# Minibinder variants against a YopX protein domain-containing protein

The target is a YopX protein domain-containing protein.

Target sequence: MLKLYRFCWPQRRGGDVEGLFVEDSDVVENAVGSDVYFGEICGKHSDVYGTLDEEDLTVISEDQEKINWLVNILGRSISGYNPFDYIEDQDEEEE

Starting binder: SLEPLRRFVRSFPKSIQRLGFDIVRKVIRRNGNSLSPRQIRRLVRILRERFDEFKRIEDERRRQ

The two are predicted to dock like this:
Amino acid sequence: MLKLYRFCWPQRRGGDVEGLFVEDSDVVENAVGSDVYFGEICGKHSDVYGTLDEEDLTVISEDQEKINWLVNILGRSISGYNPFDYIEDQDEEEE
Amino acid sequence: SLEPLRRFVRSFPKSIQRLGFDIVRKVIRRNGNSLSPRQIRRLVRILRERFDEFKRIEDERRRQ
């Protein structure tokens, strides 16, 4: 079932990495433990990355009609960073 | 007109104003100027509920 999630990773510098997105709750639960790589979004020489944790996600709404309406207008990535756009399967540098 | 949405976003605390402006940008990218005034008011109402809750969380963090 689709839910509206808030994502937040507190950062010691550069401010928190935050976003609002819509995703299937089963998909979100299965994605916990995945590696997320945002890159240098908070400044050069400082990659933002980590493992997606259940505590990083808050369900903001389960109102299906409002959620479907929002998705129709804005898509699933409502605001900020959607961690699902940054899940990294391979990030090896070839040499 | 997106002015009601822009005005609403300008009222955000500075700490979350980036999220608000990102919403405006995405509305423009996905819809251009095609949203009706009614659709824009509904969007603002839905977002206000969410950002009021976010403000409570921010205020609680500040007290600690």
């Amino acid at each position: 079932m689709l839910k509206l999630y808030r994502f937040c990773w507190p950062q010691r510098r550069g401010g928190d990495v935050e976003g609002l997105f819509v995703e299937d709750s089963d998909v979100v639960e299965n994605a916990v433990g995945s590696d997320v790589y945002f890159g240098e979004i908070c400044g050069k020489h400082s990659d933002v990355y980590g493992t997606l944790d259940e505590e990083d996600l808050t369900v903001i709404s389960e109102d299906q009609e409002k959620i479907n309406w929002l998705v129709n207008i804005l898509g699933r990535s409502i605001s900020g960073y959607n961690p699902f756009d940054y899940i990294e399967d391979q990030d090896e540098e070839e040499e | 007109s997106l002015e009601p949405l822009r005005r609403f976003v300008r009222s955000f605390p500075k700490s979350i104003q980036r999220l608000g402006f990102d919403i405006v940008r995405k509305v423009i990218r996905r819809n251009g100027n095609s949203l009706s005034p009614r659709q824009i008011r509904r969007l603002v109402r839905i977002l206000r509920e969410r950002f009021d809750e976010f403000k409570r969380i921010e205020d609680e963090r500040r007290r600690q």

Everything said here about binding, structures and outcomes alike, comes from computational prediction rather than measurement.

## Binder helices 2 and 3 across the target surface

The first variant carries R50V, and its predicted effect is strongly positive. On binder helix 3, R50 lies against target I60 and hydrogen bonds to its backbone. Valine gives up that bond but touches the target's L4, L20 and I60, a nonpolar patch on the strands that probably suits it better than a long, charged side chain. Binder I23 also gains contact with target L74 and I78. This variant becomes the working design.

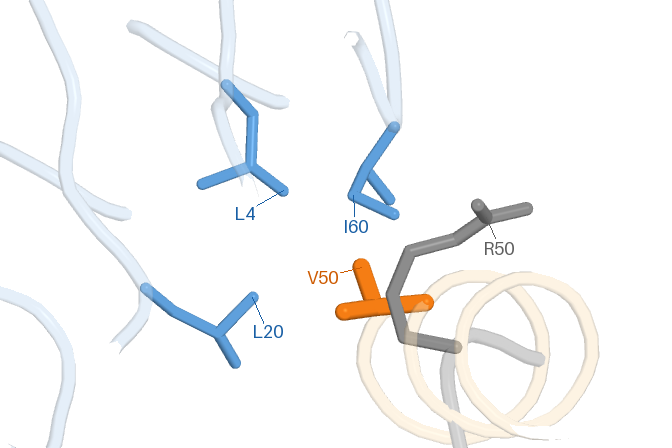
R50V with target L4, L20 and I60, showing the old side chain in gray, the new one in orange and target residues in blue. The close-ups each come from a single predicted structure, whose polar contacts are dashed; the text follows the consensus of the predictions, so the two can differ.

L19R, on helix 2, has a negative predicted effect. The leucine rests against target E18 and S79. Arginine keeps the backbone hydrogen bond to target S79 and forms a salt bridge with target E18, but loses the close packing. An ion pair here seems a poor trade for the leucine's fit, and the binder keeps L19.

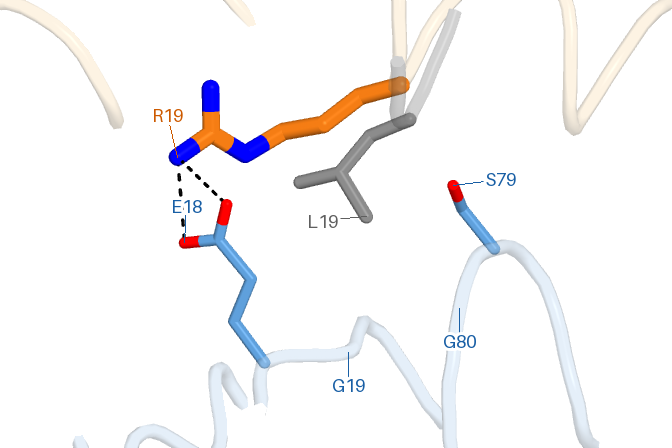
L19R with target E18, G19, S79 and G80.

For R30V the prediction is negative. Binder R30, on helix 2, hydrogen bonds to the backbone of target I73 and lies along target L74. Valine only grazes these residues, and binder I23 loses its contact with target L74 as well. The short side chain probably cannot span the gap, and the mutation is dropped.

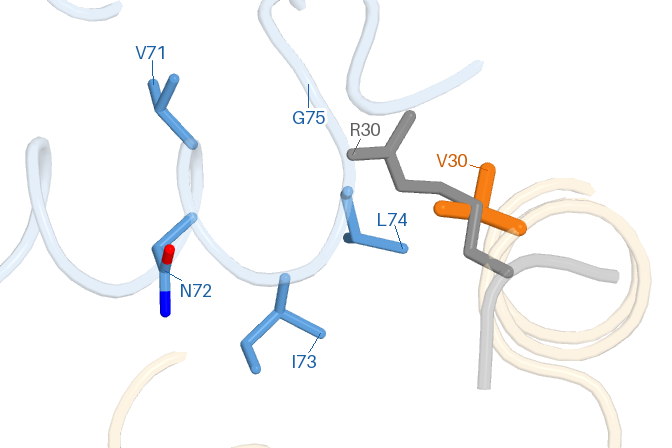
R30V beside target V71, N72, I73, L74 and G75.

The pair V50F/F51G, on helix 3, is predicted to be neutral. Phenylalanine at 50 keeps contact with target L4 and I60, and exchanges target L20 for S61 and L70. Glycine removes binder F51's faint contact with target L20. The patch appears to have room for a larger nonpolar residue, although a gain from one mutation could hide a loss from the other. Neither is kept.

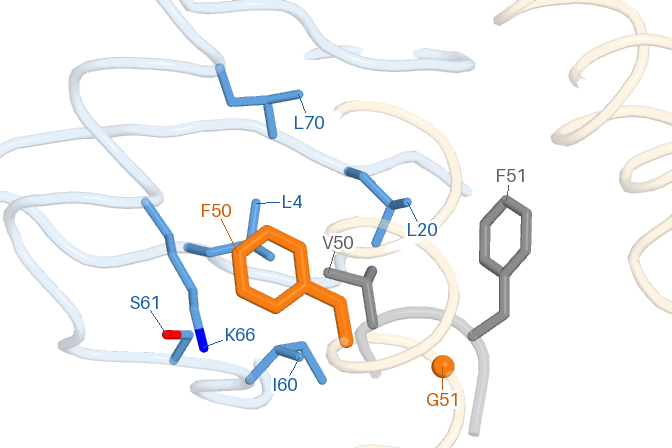
V50F/F51G with target L4, L20, I60, S61, K66 and L70.

## The target's helix and the edges of the interface

R42K leaves predicted binding about the same. Both arginine and lysine reach from helix 3 to lie against target W69. Each offers a long aliphatic stem and a positive tip, features that suit an indole ring and may make them interchangeable here. The working design retains R42.

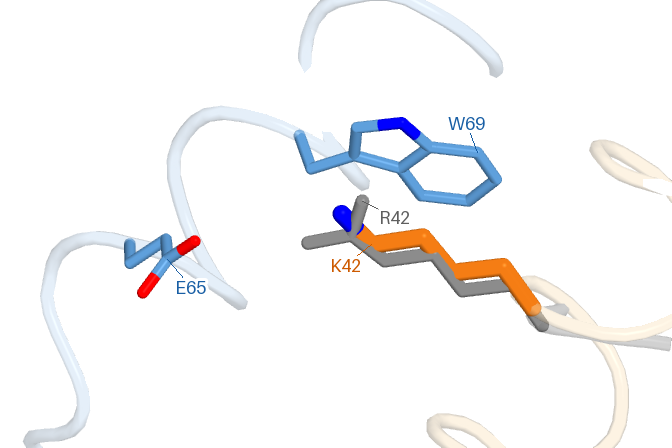
R42K beside target E65 and W69.

Farther along helix 3, R61K is neutral in the prediction. The arginine sits near target R6, a pairing of like charges, whereas lysine just brushes target T58. Easing that repulsion brings no evident benefit, perhaps because it is weak to begin with, and the mutation is not carried forward.

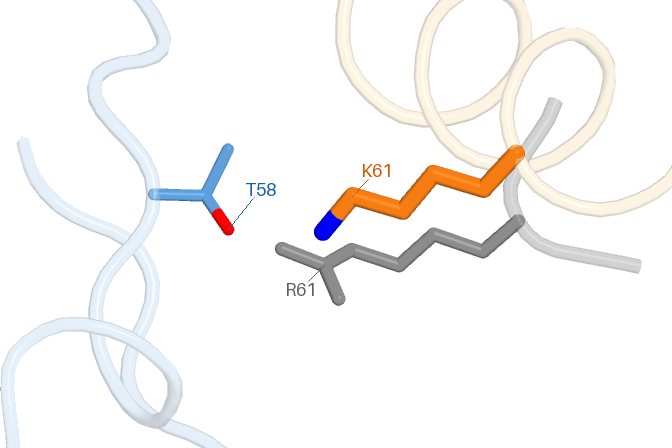
R61K near target T58, with the old binder laid onto the new pose.

K26L has no appreciable predicted effect. The lysine, on helix 2, hydrogen bonds to the backbone of target S77. Leucine instead makes nonpolar contact with target L74 and I78, while binder I23 loses touch with target L74. The polar and nonpolar arrangements seem to be of similar value, and the binder keeps K26.

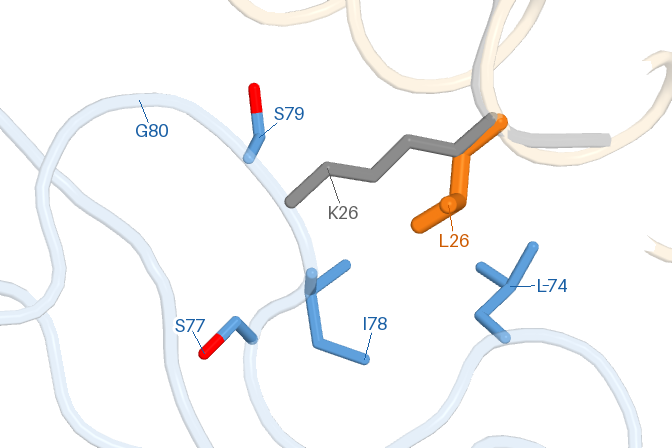
K26L with target L74, S77, I78, S79 and G80.

With L35Y, the predicted effect is negative. Binder L35, in the loop between helices 2 and 3, rests on target I73, but tyrosine finds no stable contact. Packing also loosens elsewhere, between binder I23 and target I78 and between binder V50 and target L20. The larger, more polar ring may not fit where leucine does, and the variant is set aside.

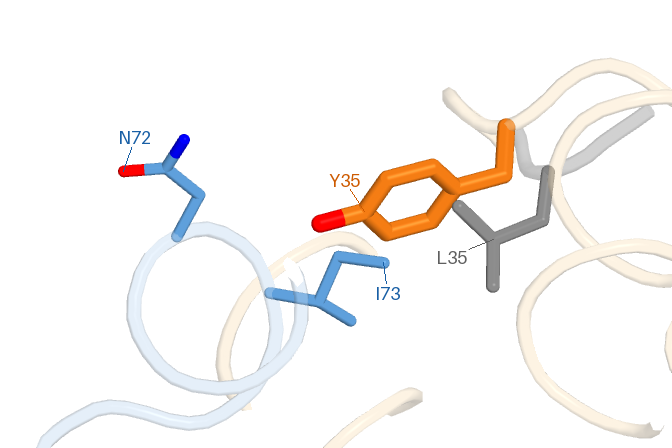
L35Y near target N72 and I73.

E49D, on helix 3, comes out neutral in predicted binding. Aspartate preserves the salt bridge that glutamate makes with target K66, presumably because the flexible lysine can meet an acid of either length. The working design is unchanged.

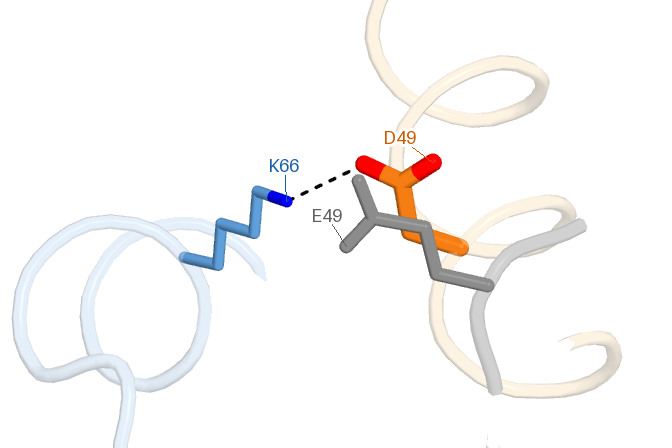
E49D beside target K66.

The predicted effect of R42Y is negligible. Tyrosine lies against target W69 as arginine does, and the other contacts hold. Taken with R42K, this suggests that position 42 can cover the tryptophan with either a long chain or a ring, and does not need a positive charge. Arginine stays.

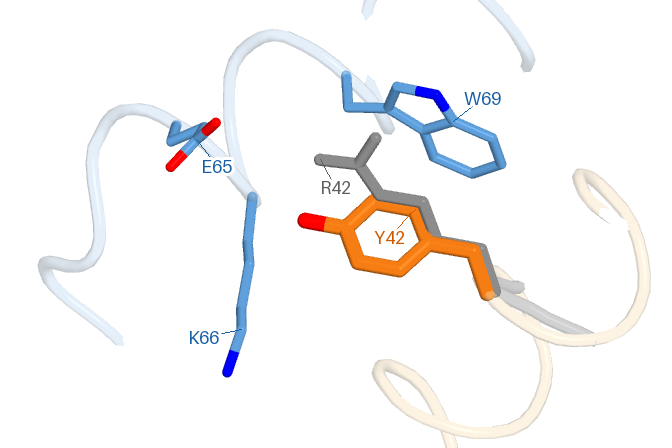
R42Y with target E65, K66 and W69.

V27R/F51I has a strongly negative predicted effect. In the working design, V27 on helix 2 lightly touches target L74, and F51 on helix 3 lightly touches target L20. The variant cannot be placed reliably on the target, so there are no new contacts to explain the result. A charge in nonpolar surroundings or disturbed packing between the binder's helices could be responsible, but the two mutations cannot be separated. Both are discarded.

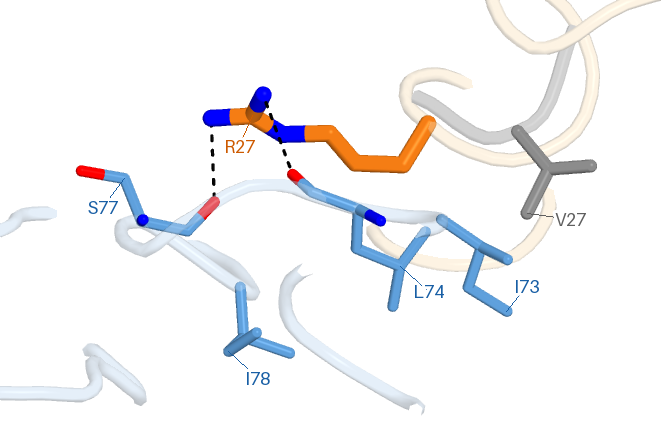
V27R with target I73, L74, S77 and I78.

## The target's strands and the loop beyond its helix

F54M is strongly positive in the prediction. On helix 3, phenylalanine contacts target R6 and L20, and methionine keeps both while also reaching target I60. Its flexible chain probably follows the surface of the strands better than a rigid ring. Elsewhere, binder L19 gains contact with target G19, binder K26 meets target I78, and binder R61 hydrogen bonds to target T58. The working design now carries R50V/F54M.

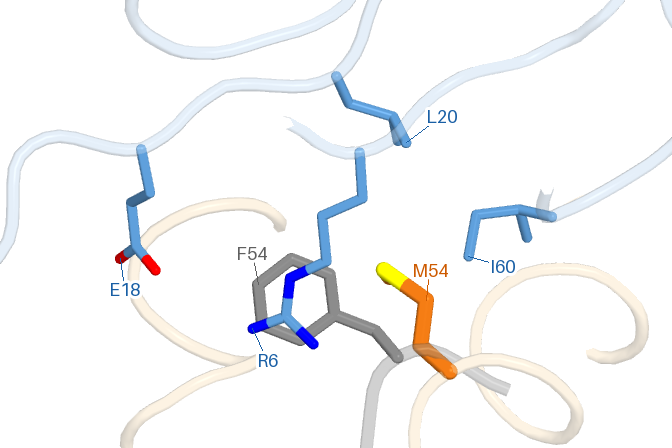
F54M with target R6, E18, L20 and I60.

Together, D22S/E49L make little predicted difference. Serine on helix 2 keeps the aspartate's hydrogen bond to the backbone of target G80. Leucine on helix 3 still lies against target K66 but cannot form the glutamate's salt bridge. Neither negative charge appears essential, unless the two changes offset each other. The pair is not adopted.

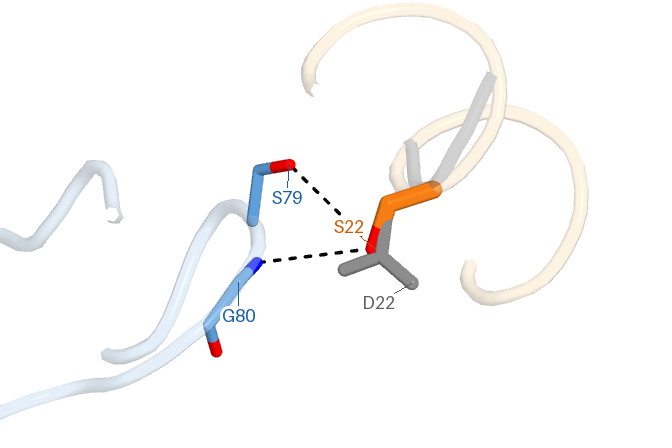
D22S beside target S79 and G80.

For D22P/N31Y, both on helix 2, the predicted effect is positive. Proline loses the hydrogen bond to target G80 and only skims target S79. Tyrosine retains the asparagine's hydrogen bond to the backbone of target I73 and adds packing against that residue. Binder R18 also settles against target E18, binder L19 reaches target R6, and binder K26 bonds to the backbone of target L74. The added aromatic surface may help, or proline may adjust how the helix sits, but neither is tested alone. Both join the working design.

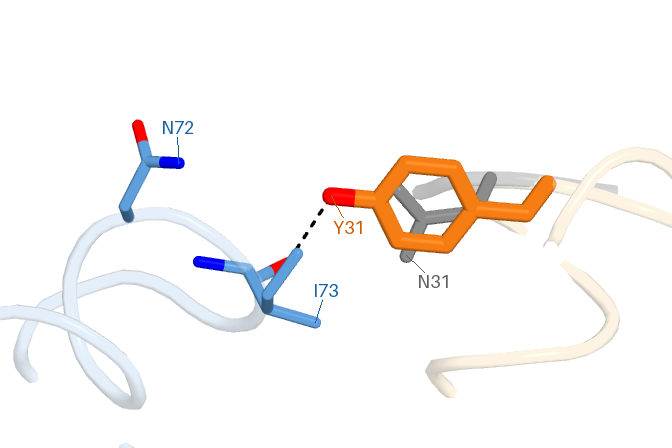
N31Y beside target N72 and I73.

## Charged and nonpolar positions along the binder helices

R18K is predicted to have a neutral effect. Arginine, on helix 2, both lies against target E18 and forms a salt bridge with it. Lysine keeps the bridge and replaces the packing with a hydrogen bond to the backbone of target D16. Either cation seems to suit this acidic spot, and the binder retains R18.

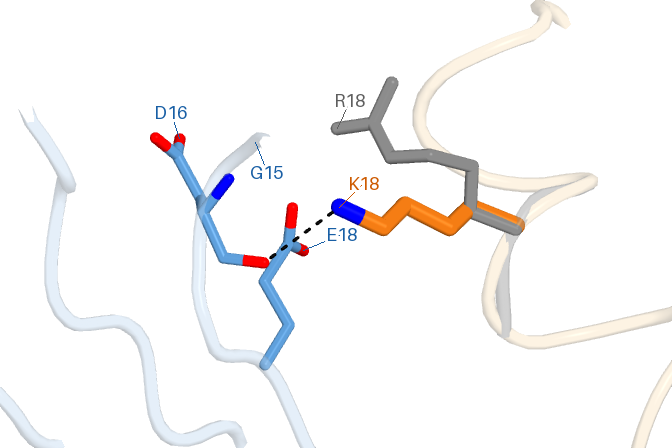
R18K with target G15, D16 and E18.

The prediction for L19K/E53Q is strongly negative. Binder L19 nestles among target R6, E18, G19 and S79. Lysine keeps the backbone hydrogen bond to target S79 and pairs with target E18, but loses much of that packing and brings its charge close to target R6. Binder R18 loses its own salt bridge to target E18. On helix 3, glutamine at 53 touches target I60 just as glutamate does. These contacts and the earlier L19R make position 19 the likelier cause, though E53Q may contribute. Neither mutation is kept.

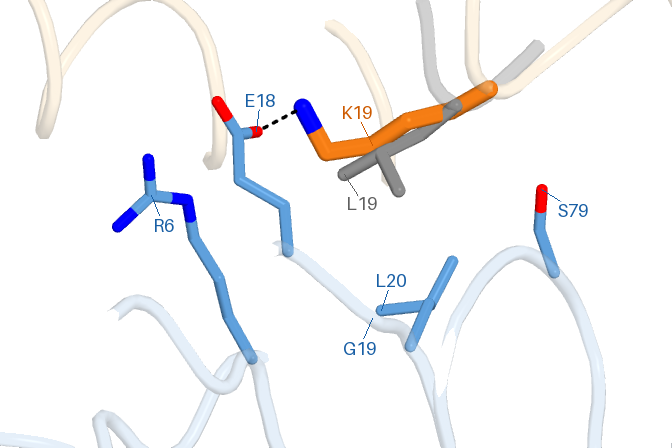
L19K with target R6, E18, G19, L20 and S79.

D52A leaves the prediction essentially unchanged. Neither aspartate nor alanine at this helix 3 position makes a lasting contact with the target, which probably explains the indifference. The working design keeps D52.

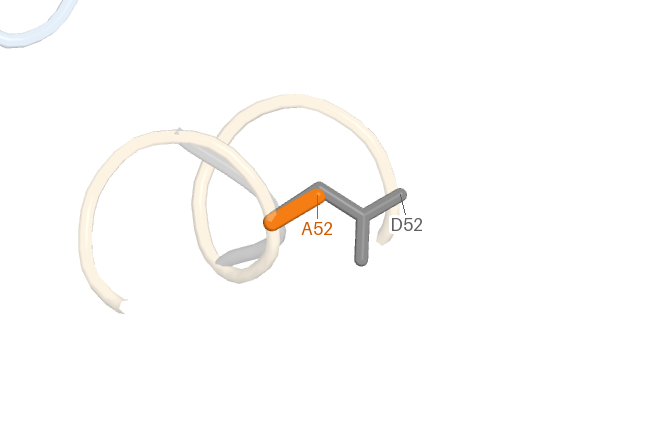
D52A, with no target residue close enough to be drawn.

R18A/L43R brings a large negative change in predicted binding. Alanine removes the salt bridge and packing with target E18. Arginine at 43, on helix 3, still touches target W69 as leucine does, but puts a charge by the nonpolar face of the target's helix. Nearby, binder K26 and Y31 lose their hydrogen bonds to the backbones of target L74 and I73, respectively. Either mutation could account for the loss, and both are dropped.

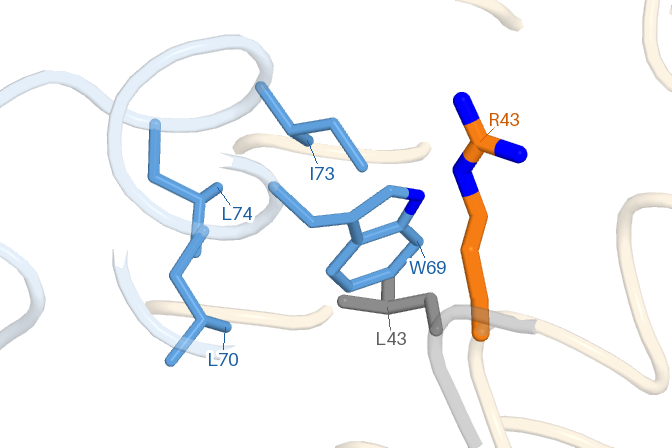
L43R with target W69, L70, I73 and L74.

With R30F, the predicted effect is neutral. Phenylalanine gives up the hydrogen bond to the backbone of target I73 but stays against target L74. Since the shorter valine loses both interactions and fares worse in an earlier working design, reaching target L74 seems to matter more than charge or hydrogen bonding. The binder keeps R30.

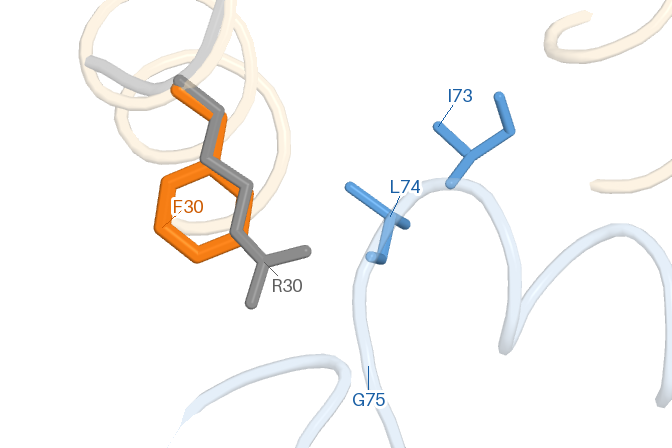
R30F beside target I73, L74 and G75.

## The whole interface

The best design of the series carries D22P/N31Y/R50V/F54M. Its predicted binding is far better than that of the starting binder, and its interface is modelled with confidence.

Final sequence: SLEPLRRFVRSFPKSIQRLGFPIVRKVIRRYGNSLSPRQIRRLVRILREVFDEMKRIEDERRRQ

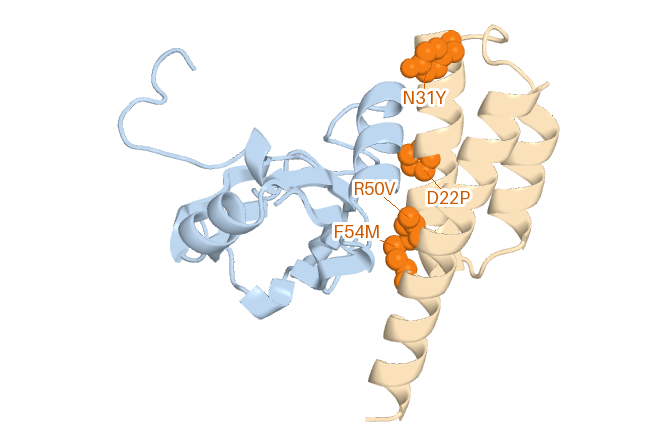
The whole final complex, with the target in pale blue, the binder in pale orange and the side chains that differ from the start as orange spheres.

The predictions most clearly favor nonpolar side chains on helix 3 facing the target's strands around L4, L20 and I60. Valine is much preferred to arginine at binder position 50, and flexible methionine to phenylalanine at 54. Against the target's helix, binder L43 and I46 supply nonpolar contact around target W69, while position 42 accepts arginine, lysine or tyrosine and position 49 accepts either acid.

On helix 2, the favored arrangement has leucine at 19, a cation at 18 to pair with target E18, and a side chain at 30 large enough to reach target L74. Binder I23 covers target L74, I78 and S79, and position 26 can use either lysine's hydrogen bonding or leucine's packing. Proline at 22 and tyrosine at 31 are favored as a pair.

The predictions argue against a positive charge at binder position 19, even when it makes a salt bridge, and against valine at 30 or tyrosine in place of the loop's L35. Arginine at 27 or 43 also warrants caution, although each is seen only alongside another mutation. Overall, they favor a binder that covers this target's nonpolar patches with well-fitted side chains and does not trade that packing for extra charge.